Interviewer: The binder covers a stretch of strands and neighboring loops on an endospore appendages core domain-containing protein from Virgibacillus dokdonensis. These are the two chains.

Target: MSNSCLGSANSLATNTELMKTNVCHSIRHICDGTTPSTIFLSDAILGISGIFTVTNSSSSCTMNLSVIDANGTIAYSIPPQSSVAITADTLTSITYTCTGADPTAFCTGSFEASLYYCVDC

Starting minibinder: SLKYAALKYKDENGNWVVRVIAPKRGATEEDYYRLREKLYEKAKKVGGNPEVLKAFKNMKMELSEGGIIAEFEFSSEEAAELWMKELFQ

This is the structural model for those sequences.
């Protein structure tokens, strides 16, 4: 059916207003417990903040999400068929691994985010 | 040197995209070409992965008042992840 999370992104940049980027992508990642996937990185404090939702729709794997923002590093353990909504203040990093009893299985799900920064604030 | 963040996502056509965002109020053409040169040097360092060099060759890069955006397309997540890692080495 029509689904907003099939791999889309948009961005609107202005020189005097809040700039936003919306990201939505499917997750399918090996549950080997060690191979990371990198969603977001920054090499400095750029003032990028927002809200994102990670959904783990797998039946057997756990997503282990690591989020770094101005408040430090927070780890989220997202069990099968669960989701988490996260507010990030000055985001630096979003990475994850997937773990499960069968390391050849895949965690599946979605990552949706509304990220913004202010050019002229 | 200009600082940046990067997002990795899969677009609606099934391609993997890395979007580099370099915020700067009043970014200039000098900032643009310096960033492009920095990205080229990083693409060369990924060495034996021709998909990364191809993505750089086909990169779409825009200068605006709010900064610079560069987008790289890959056919595999593995190549996009490698590029994400190199961007921040």
């Amino acid at each position: 059916m029509s689904n907003s999370c099939l791999g889309s992104a948009n961005s609107l940049a202005t020189n005097t207003e809040l700039m936003k980027t919306n990201v939505c992508h499917s997750i399918r990642h090996i549950c080997d417990g060690t191979t990371p996937s990198t969603i977001f990185l920054s090499d400095a404090i750029l003032g990028i903040s927002g809200i994102f939702t990670v959904t783990n729709s797998s039946s057997s794997c756990t997503m282990n999400l690591s989020v770094i923002d101005a408040n430090g590093t927070i780890a989220y353990s997202i069990p099968p068929q669960s989701s988490v909504a996260i507010t990030a203040d000055t985001l630096t990093s979003i990475t994850y691994t997937c773990t499960g009893a069968d390391p050849t299985a895949f965690c599946t799900g979605s990552f949706e985010a509304s990220l913004y920064y202010c050019v002229d604030c | 040197s200009l600082k940046y963040a990067a997002l990795k996502y899969k677009d609606e056509n099934g391609n993997w995209v890395v979007r580099v965002i370099a915020p700067k109020r009043g970014a200039t053409e000098e900032d643009y070409y310096r960033l492009r040169e920095k990205l080229y040097e990083k693409a060369k360092k990924v060495g034996g992965n021709p998909e990364v060099l191809k993505a750089f060759k086909n990169m779409k890069m825009e200068l605006s008042e709010g900064g610079i955006i560069a987008e790289f397309e890959f056919s595999s997540e593995e190549a996009a992840e490698l590029w994400m890692k190199e961007l921040f080495q």

How do they meet?

Designer: The binder's first strand pairs with the target's backbone at Ile39 and Leu41, while its second strand and third helix add contacts. Every structure and binding change here is computed by a prediction model, not measured.

Interviewer: What about a mutant with K8E, R25A and E65A? Binder Lys8 hydrogen-bonds to target Ser37, Thr38 and Ile39, Arg25 forms a salt bridge with target Asp120, and Glu65 touches target Asn15.

Designer: Computed binding drops sharply. Binder Glu8 only grazes the target, and Ala25 cannot form the salt bridge. Losing these polar links probably hurts, though their effects can't be separated.

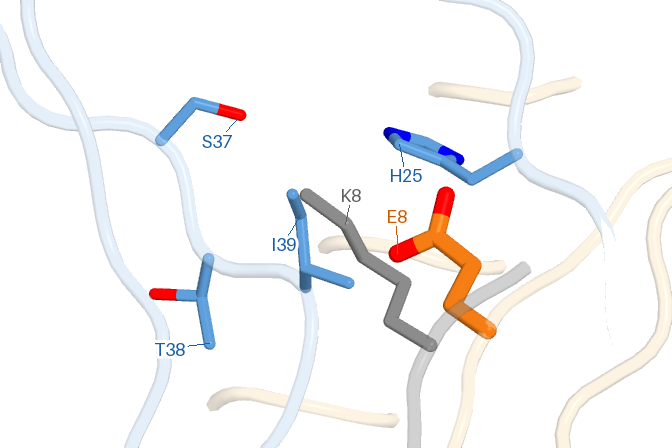
K8E near target His25, Ser37, Thr38 and Ile39, with the old side chain gray, the new one orange and target residues blue. Only one of the repeated predictions is pictured each time, with dashes for its possible hydrogen bonds; a bond that most other predictions lack is treated as absent in the text.

Interviewer: And A6S, P23L and E81D? Binder Ala6 pairs with target Leu41, Pro23 rests on target Leu46 and Tyr117, and Glu81 contacts target Ser37 and hydrogen-bonds to Thr38.

Designer: That is a much poorer predicted binder. Ser6 keeps the pairing and Leu23 adds target Ile48, but Asp81 makes no lasting contact. Aspartate, one carbon shorter, may simply not reach.

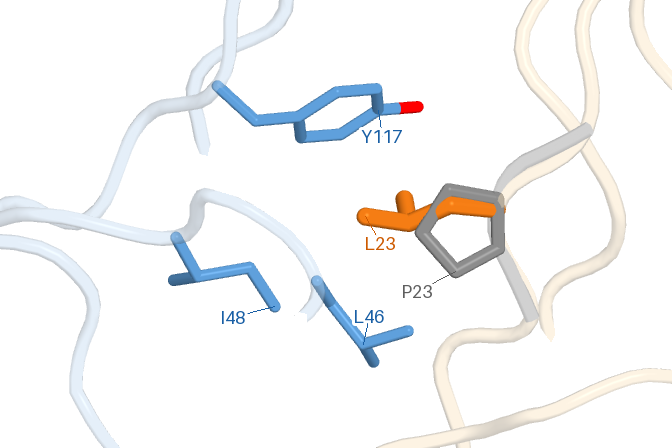
P23L beside target Leu46, Ile48 and Tyr117.

Interviewer: Suppose the starting design takes A6V, L7M and P23V. Its Leu7 lies against target Val23, Phe40 and Leu115, and Ala6 and Pro23 sit as before.

Designer: The modelled interaction gets stronger, making this the best design so far, the base for further substitutions. Val6 keeps the pairing, Met7 loses target Leu115, and binder Val23 adds target Val119. Valine suits strands, which may help, but no substitution can be singled out.

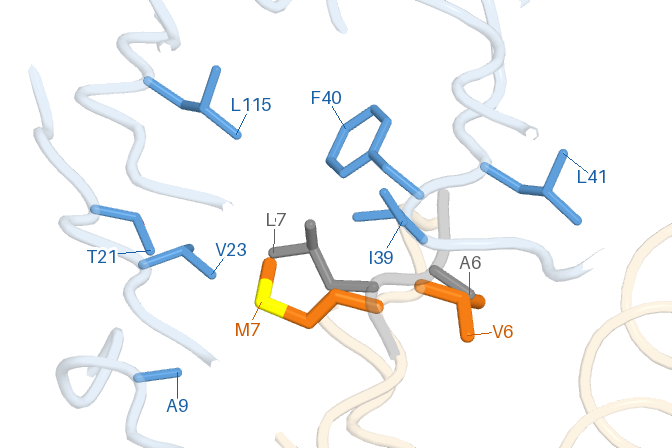
L7M and A6V near target Val23, Phe40, Leu41 and Leu115.

Interviewer: What do E81F and F88L do? Binder Glu81 holds target Thr38, and Phe88, on the same helix, covers target Leu41 and Ser42.

Designer: They are predicted to diminish binding greatly. Phe81 finds no steady partner, and Leu88 touches only target Leu41. I suspect the lost hydrogen bonds, which phenylalanine's ring cannot replace.

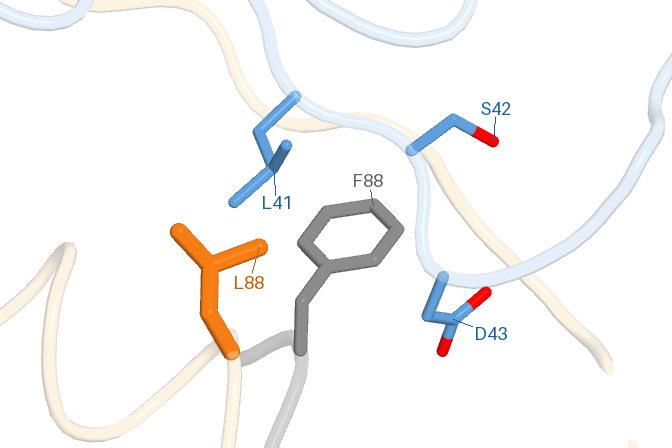
F88L beside target Leu41, Ser42 and Asp43.

Interviewer: How about M7F with V23P? Binder Met7 touches target Val23 and Phe40, while the binder's own Val23 meets target Leu46, Tyr117 and Val119.

Designer: This mutant is predicted to bind more tightly and becomes the best design so far. Phe7 adds target His25, Phe111 and Leu115, while the restored Pro23 gives up Val119. The broad ring probably fills this mostly hydrophobic patch better, although both changes come together.

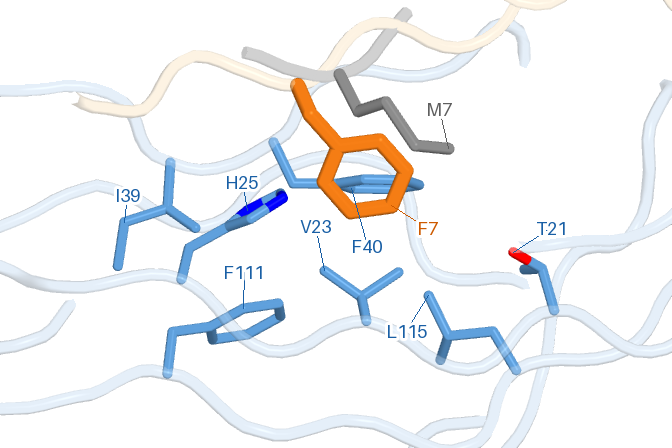
M7F among target Val23, His25, Phe40, Phe111 and Leu115.

Interviewer: And A5L alone? Binder Ala5 sits against target Phe40 and Ser42.

Designer: Computed binding goes up, so Leu5 joins the best design so far. It keeps both contacts and extends to target Leu46, Ile48 and Tyr117, probably burying nonpolar surface beyond alanine's reach.

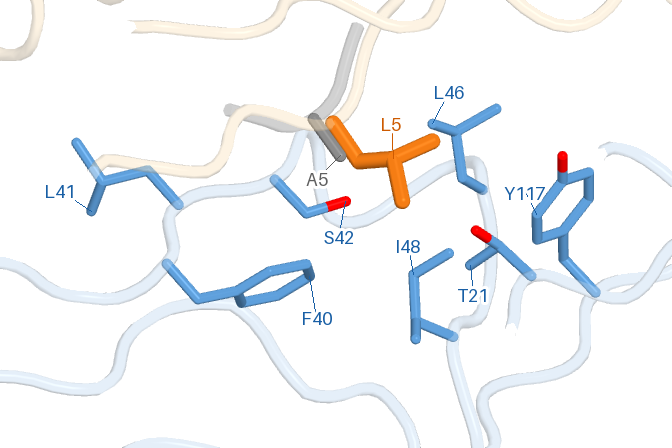
A5L among target Phe40, Ser42, Leu46, Ile48 and Tyr117.

Interviewer: Consider K3E, Y4I and Y9Q. Binder Lys3 touches target Asp43, Ile45 and Leu46, Tyr4 bonds to Asp43 through its backbone, and Tyr9 leans on target His25.

Designer: The modelled interaction weakens. All three positions keep their partners, so their contacts don't explain it. Placing Glu3 beside target Asp43 may create charge repulsion.

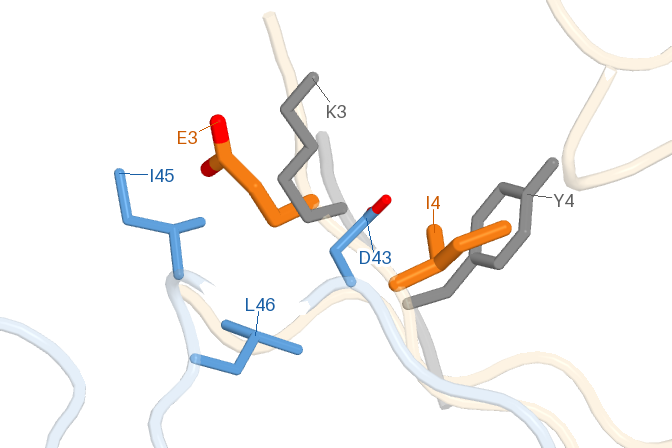
K3E and Y4I near target Asp43, Ile45 and Leu46.

Interviewer: What happens with V6Y and G67M? Binder Val6 pairs with target Leu41, and Gly67 just brushes target Leu12.

Designer: Computed binding hardly moves, so the best design so far stands. Tyr6 keeps the pairing and also packs against Leu41, and Met67 meets target Ser11. Elsewhere the salt bridge to target Asp120 goes, so gains and losses may cancel.

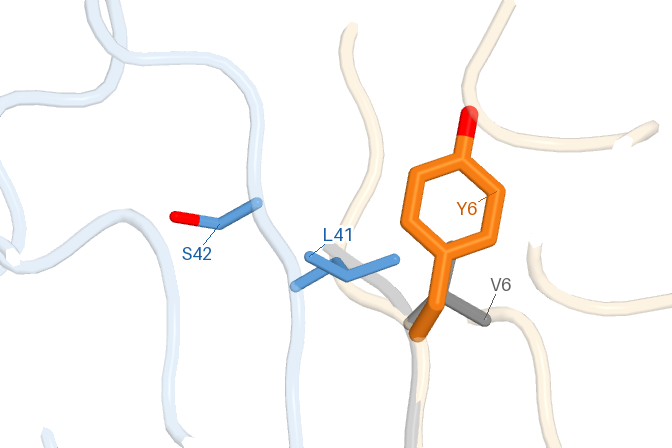
V6Y beside target Leu41 and Ser42.

Interviewer: And L5K, R19W and K85G? Binder Leu5 fills its nonpolar patch, Arg19 hydrogen-bonds to target Asn10 and His25, and Lys85 skims target Thr38.

Designer: The mutant is predicted to bind far more weakly, with no reliable placement on the target. Burying lysine's charge is a plausible cause, but tryptophan may also disrupt the polar bonds, and glycine may loosen the helix.

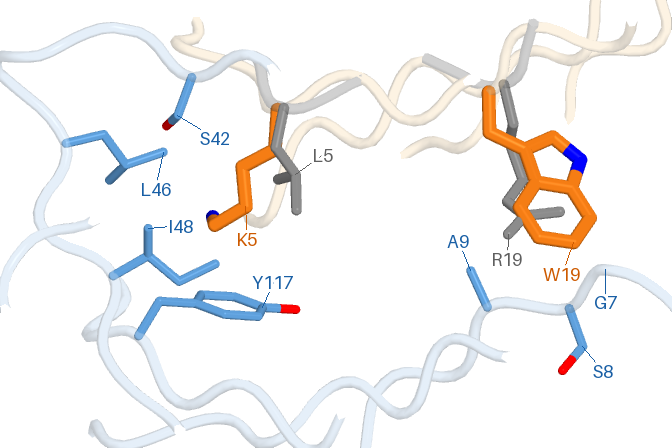
L5K and R19W with target Ala9, Leu46, Ile48 and Tyr117.

Interviewer: What of F7S with E81W? Binder Phe7 spans the patch around target Phe40, and Glu81 bonds to target Thr38.

Designer: Computed binding falls steeply, and the binder shifts. Ser7 touches only target His25, and Trp81 rests on Thr38 without hydrogen bonds. Binder Leu5 also loses target Leu46 and Tyr117. Two anchors probably give way together.

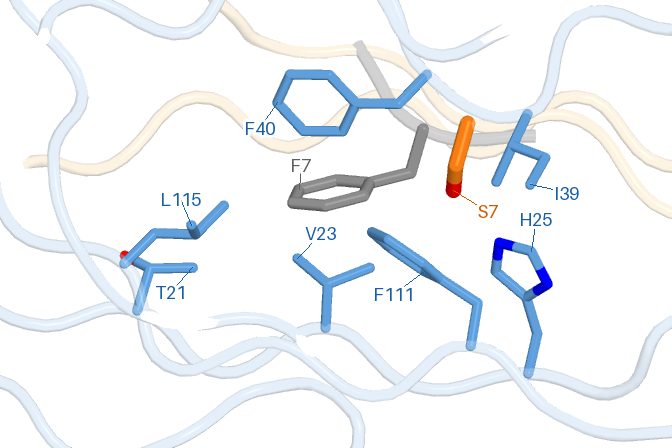
F7S among target Val23, His25, Phe40, Phe111 and Leu115.

Interviewer: Take L5A and F7L. Binder Leu5 and Phe7 both touch target Phe40 and the nonpolar residues around it.

Designer: It is a poorer predicted binder. Ala5 loses target Leu46, Ile48 and Tyr117, and Leu7 keeps only target Val23 and Phe40. These starting residues apparently leave the surface underfilled.

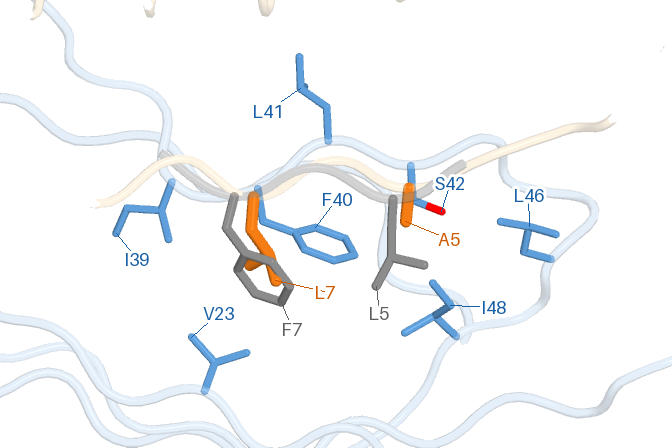
F7L and L5A near target Val23, Phe40, Leu46 and Ile48.

Interviewer: How do E81A and F88W fare? Binder Glu81 bonds to target Thr38, and Phe88 covers target Leu41, Ser42 and Asp43.

Designer: The modelled interaction gets much weaker. Trp88 keeps those partners, whereas Ala81 has no stable contact. That again suggests the glutamate matters, though tryptophan's bulk could contribute.

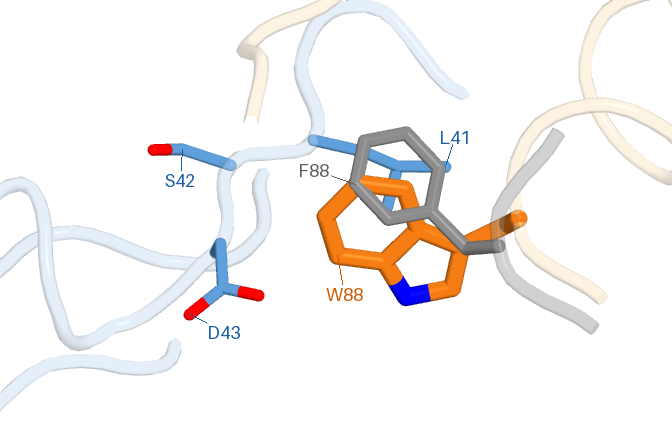
F88W beside target Leu41, Ser42 and Asp43.

Interviewer: And F88D by itself, replacing that same ring over target Leu41, Ser42 and Asp43?

Designer: Predicted binding is essentially unchanged, and the best design so far keeps Phe88. Asp88 touches only Leu41, so the ring appears dispensable. That points further toward binder position 81 in the earlier pairs.

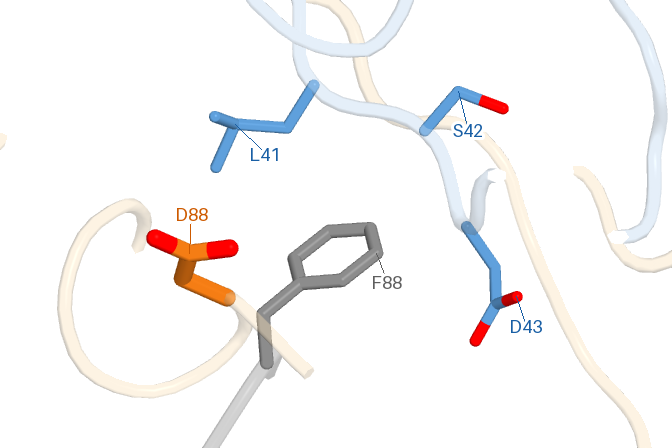
F88D beside target Leu41, Ser42 and Asp43.

Interviewer: What about K3S, L5P and E81V? Binder Lys3 and Leu5 both touch target Leu46, among others, and Glu81 holds target Thr38.

Designer: Together they are predicted to diminish binding severely, and no dependable arrangement emerges. Proline may distort the pairing strand, and valine's side chain cannot hydrogen-bond, but the cause isn't isolated.

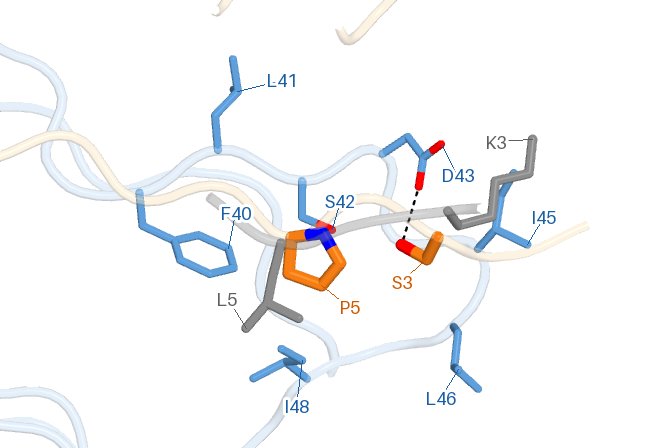
L5P and K3S near target Phe40, Asp43, Ile45 and Leu46.

Interviewer: And F7Y with F88W? Binder Phe7 reaches target Val23, His25, Phe40, Phe111 and Leu115, while Phe88 lies over target Leu41 through Asp43.

Designer: Computed binding goes down a long way. Tyr7 retains only Val23 and Phe40, while Trp88 keeps its contacts. The added hydroxyl may fit the hydrophobic patch poorly, though tryptophan is never tested alone.

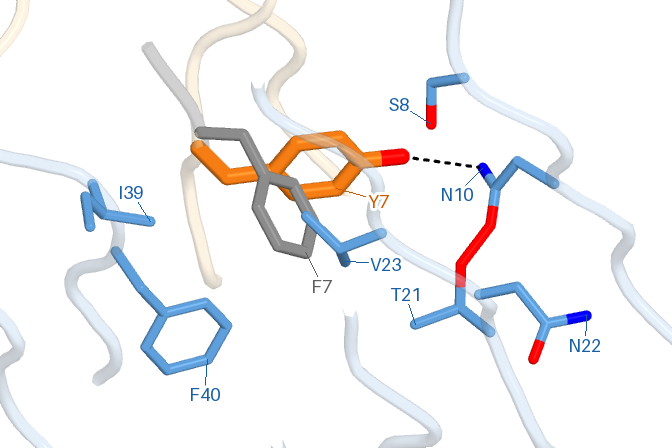
F7Y near target Thr21, Val23, Ile39 and Phe40.

Interviewer: Suppose we combine Y4F, V6A and F88L. Binder Tyr4 and Val6 bond through their backbones to target Asp43 and Leu41, and Phe88 covers the same stretch.

Designer: The modelled interaction stays about level, so nothing is carried forward. Phe4 and Ala6 preserve the backbone bonds, and Leu88 still touches target Leu41 and Ser42. Those bonds probably depend little on these side chains.

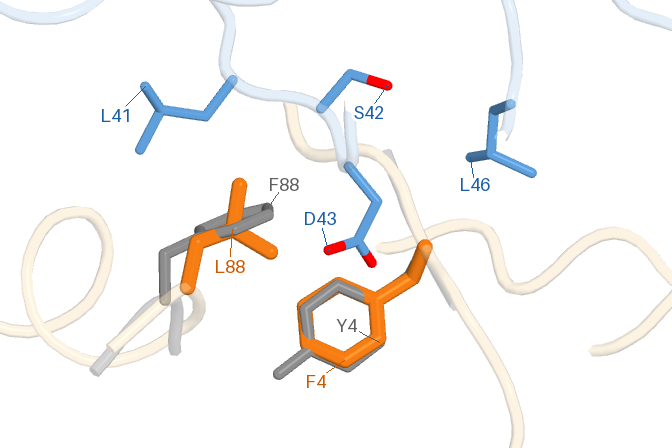
Y4F and F88L near target Leu41, Ser42, Asp43 and Leu46.

Interviewer: And L5P alone? Binder Leu5 contacts target Phe40, Ser42, Leu46, Ile48 and Tyr117.

Designer: That mutant is a far poorer predicted binder. Pro5 loses Ser42 and Tyr117, and binder Tyr4 loses its backbone pairing with target Asp43. Proline's constrained backbone probably distorts the strand, besides filling less of the patch.

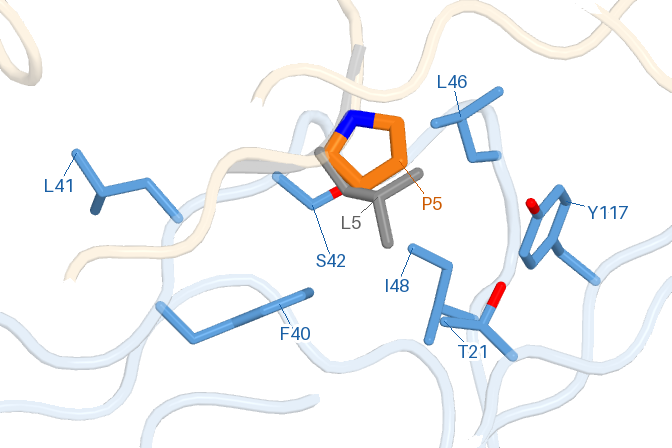
L5P among target Phe40, Ser42, Leu46, Ile48 and Tyr117.

Interviewer: Which design comes out best overall?

Designer: The one carrying A5L, A6V and L7F. It is predicted to bind much more tightly than the start, with a confidently modelled interface.

Its sequence is: SLKYLVFKYKDENGNWVVRVIAPKRGATEEDYYRLREKLYEKAKKVGGNPEVLKAFKNMKMELSEGGIIAEFEFSSEEAAELWMKELFQ

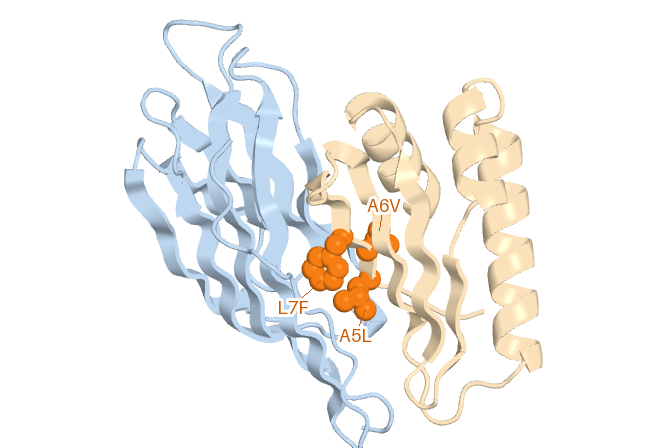
The final complex, with the target pale blue, the binder pale orange and side chains that differ from the start as orange spheres.

Interviewer: So what does this target want from a binder?

Designer: The predictions favor a strand paired along target Ile39, Leu41 and Asp43, carrying two large hydrophobic side chains. Binder Leu5 reaches target Leu46, Ile48 and Tyr117, and Phe7 covers target Val23, Phe40, Phe111 and Leu115. They also favor keeping binder Glu81 bonded to target Thr38, and perhaps Lys8 to target Ser37, though neither is changed alone. Binder positions 6 and 88 look tolerant. The clearest thing to avoid is proline at binder position 5. On evidence from combined substitutions, they also disfavor a charge there, small or hydroxyl-bearing side chains at position 7, and shorter or nonpolar replacements for Glu81.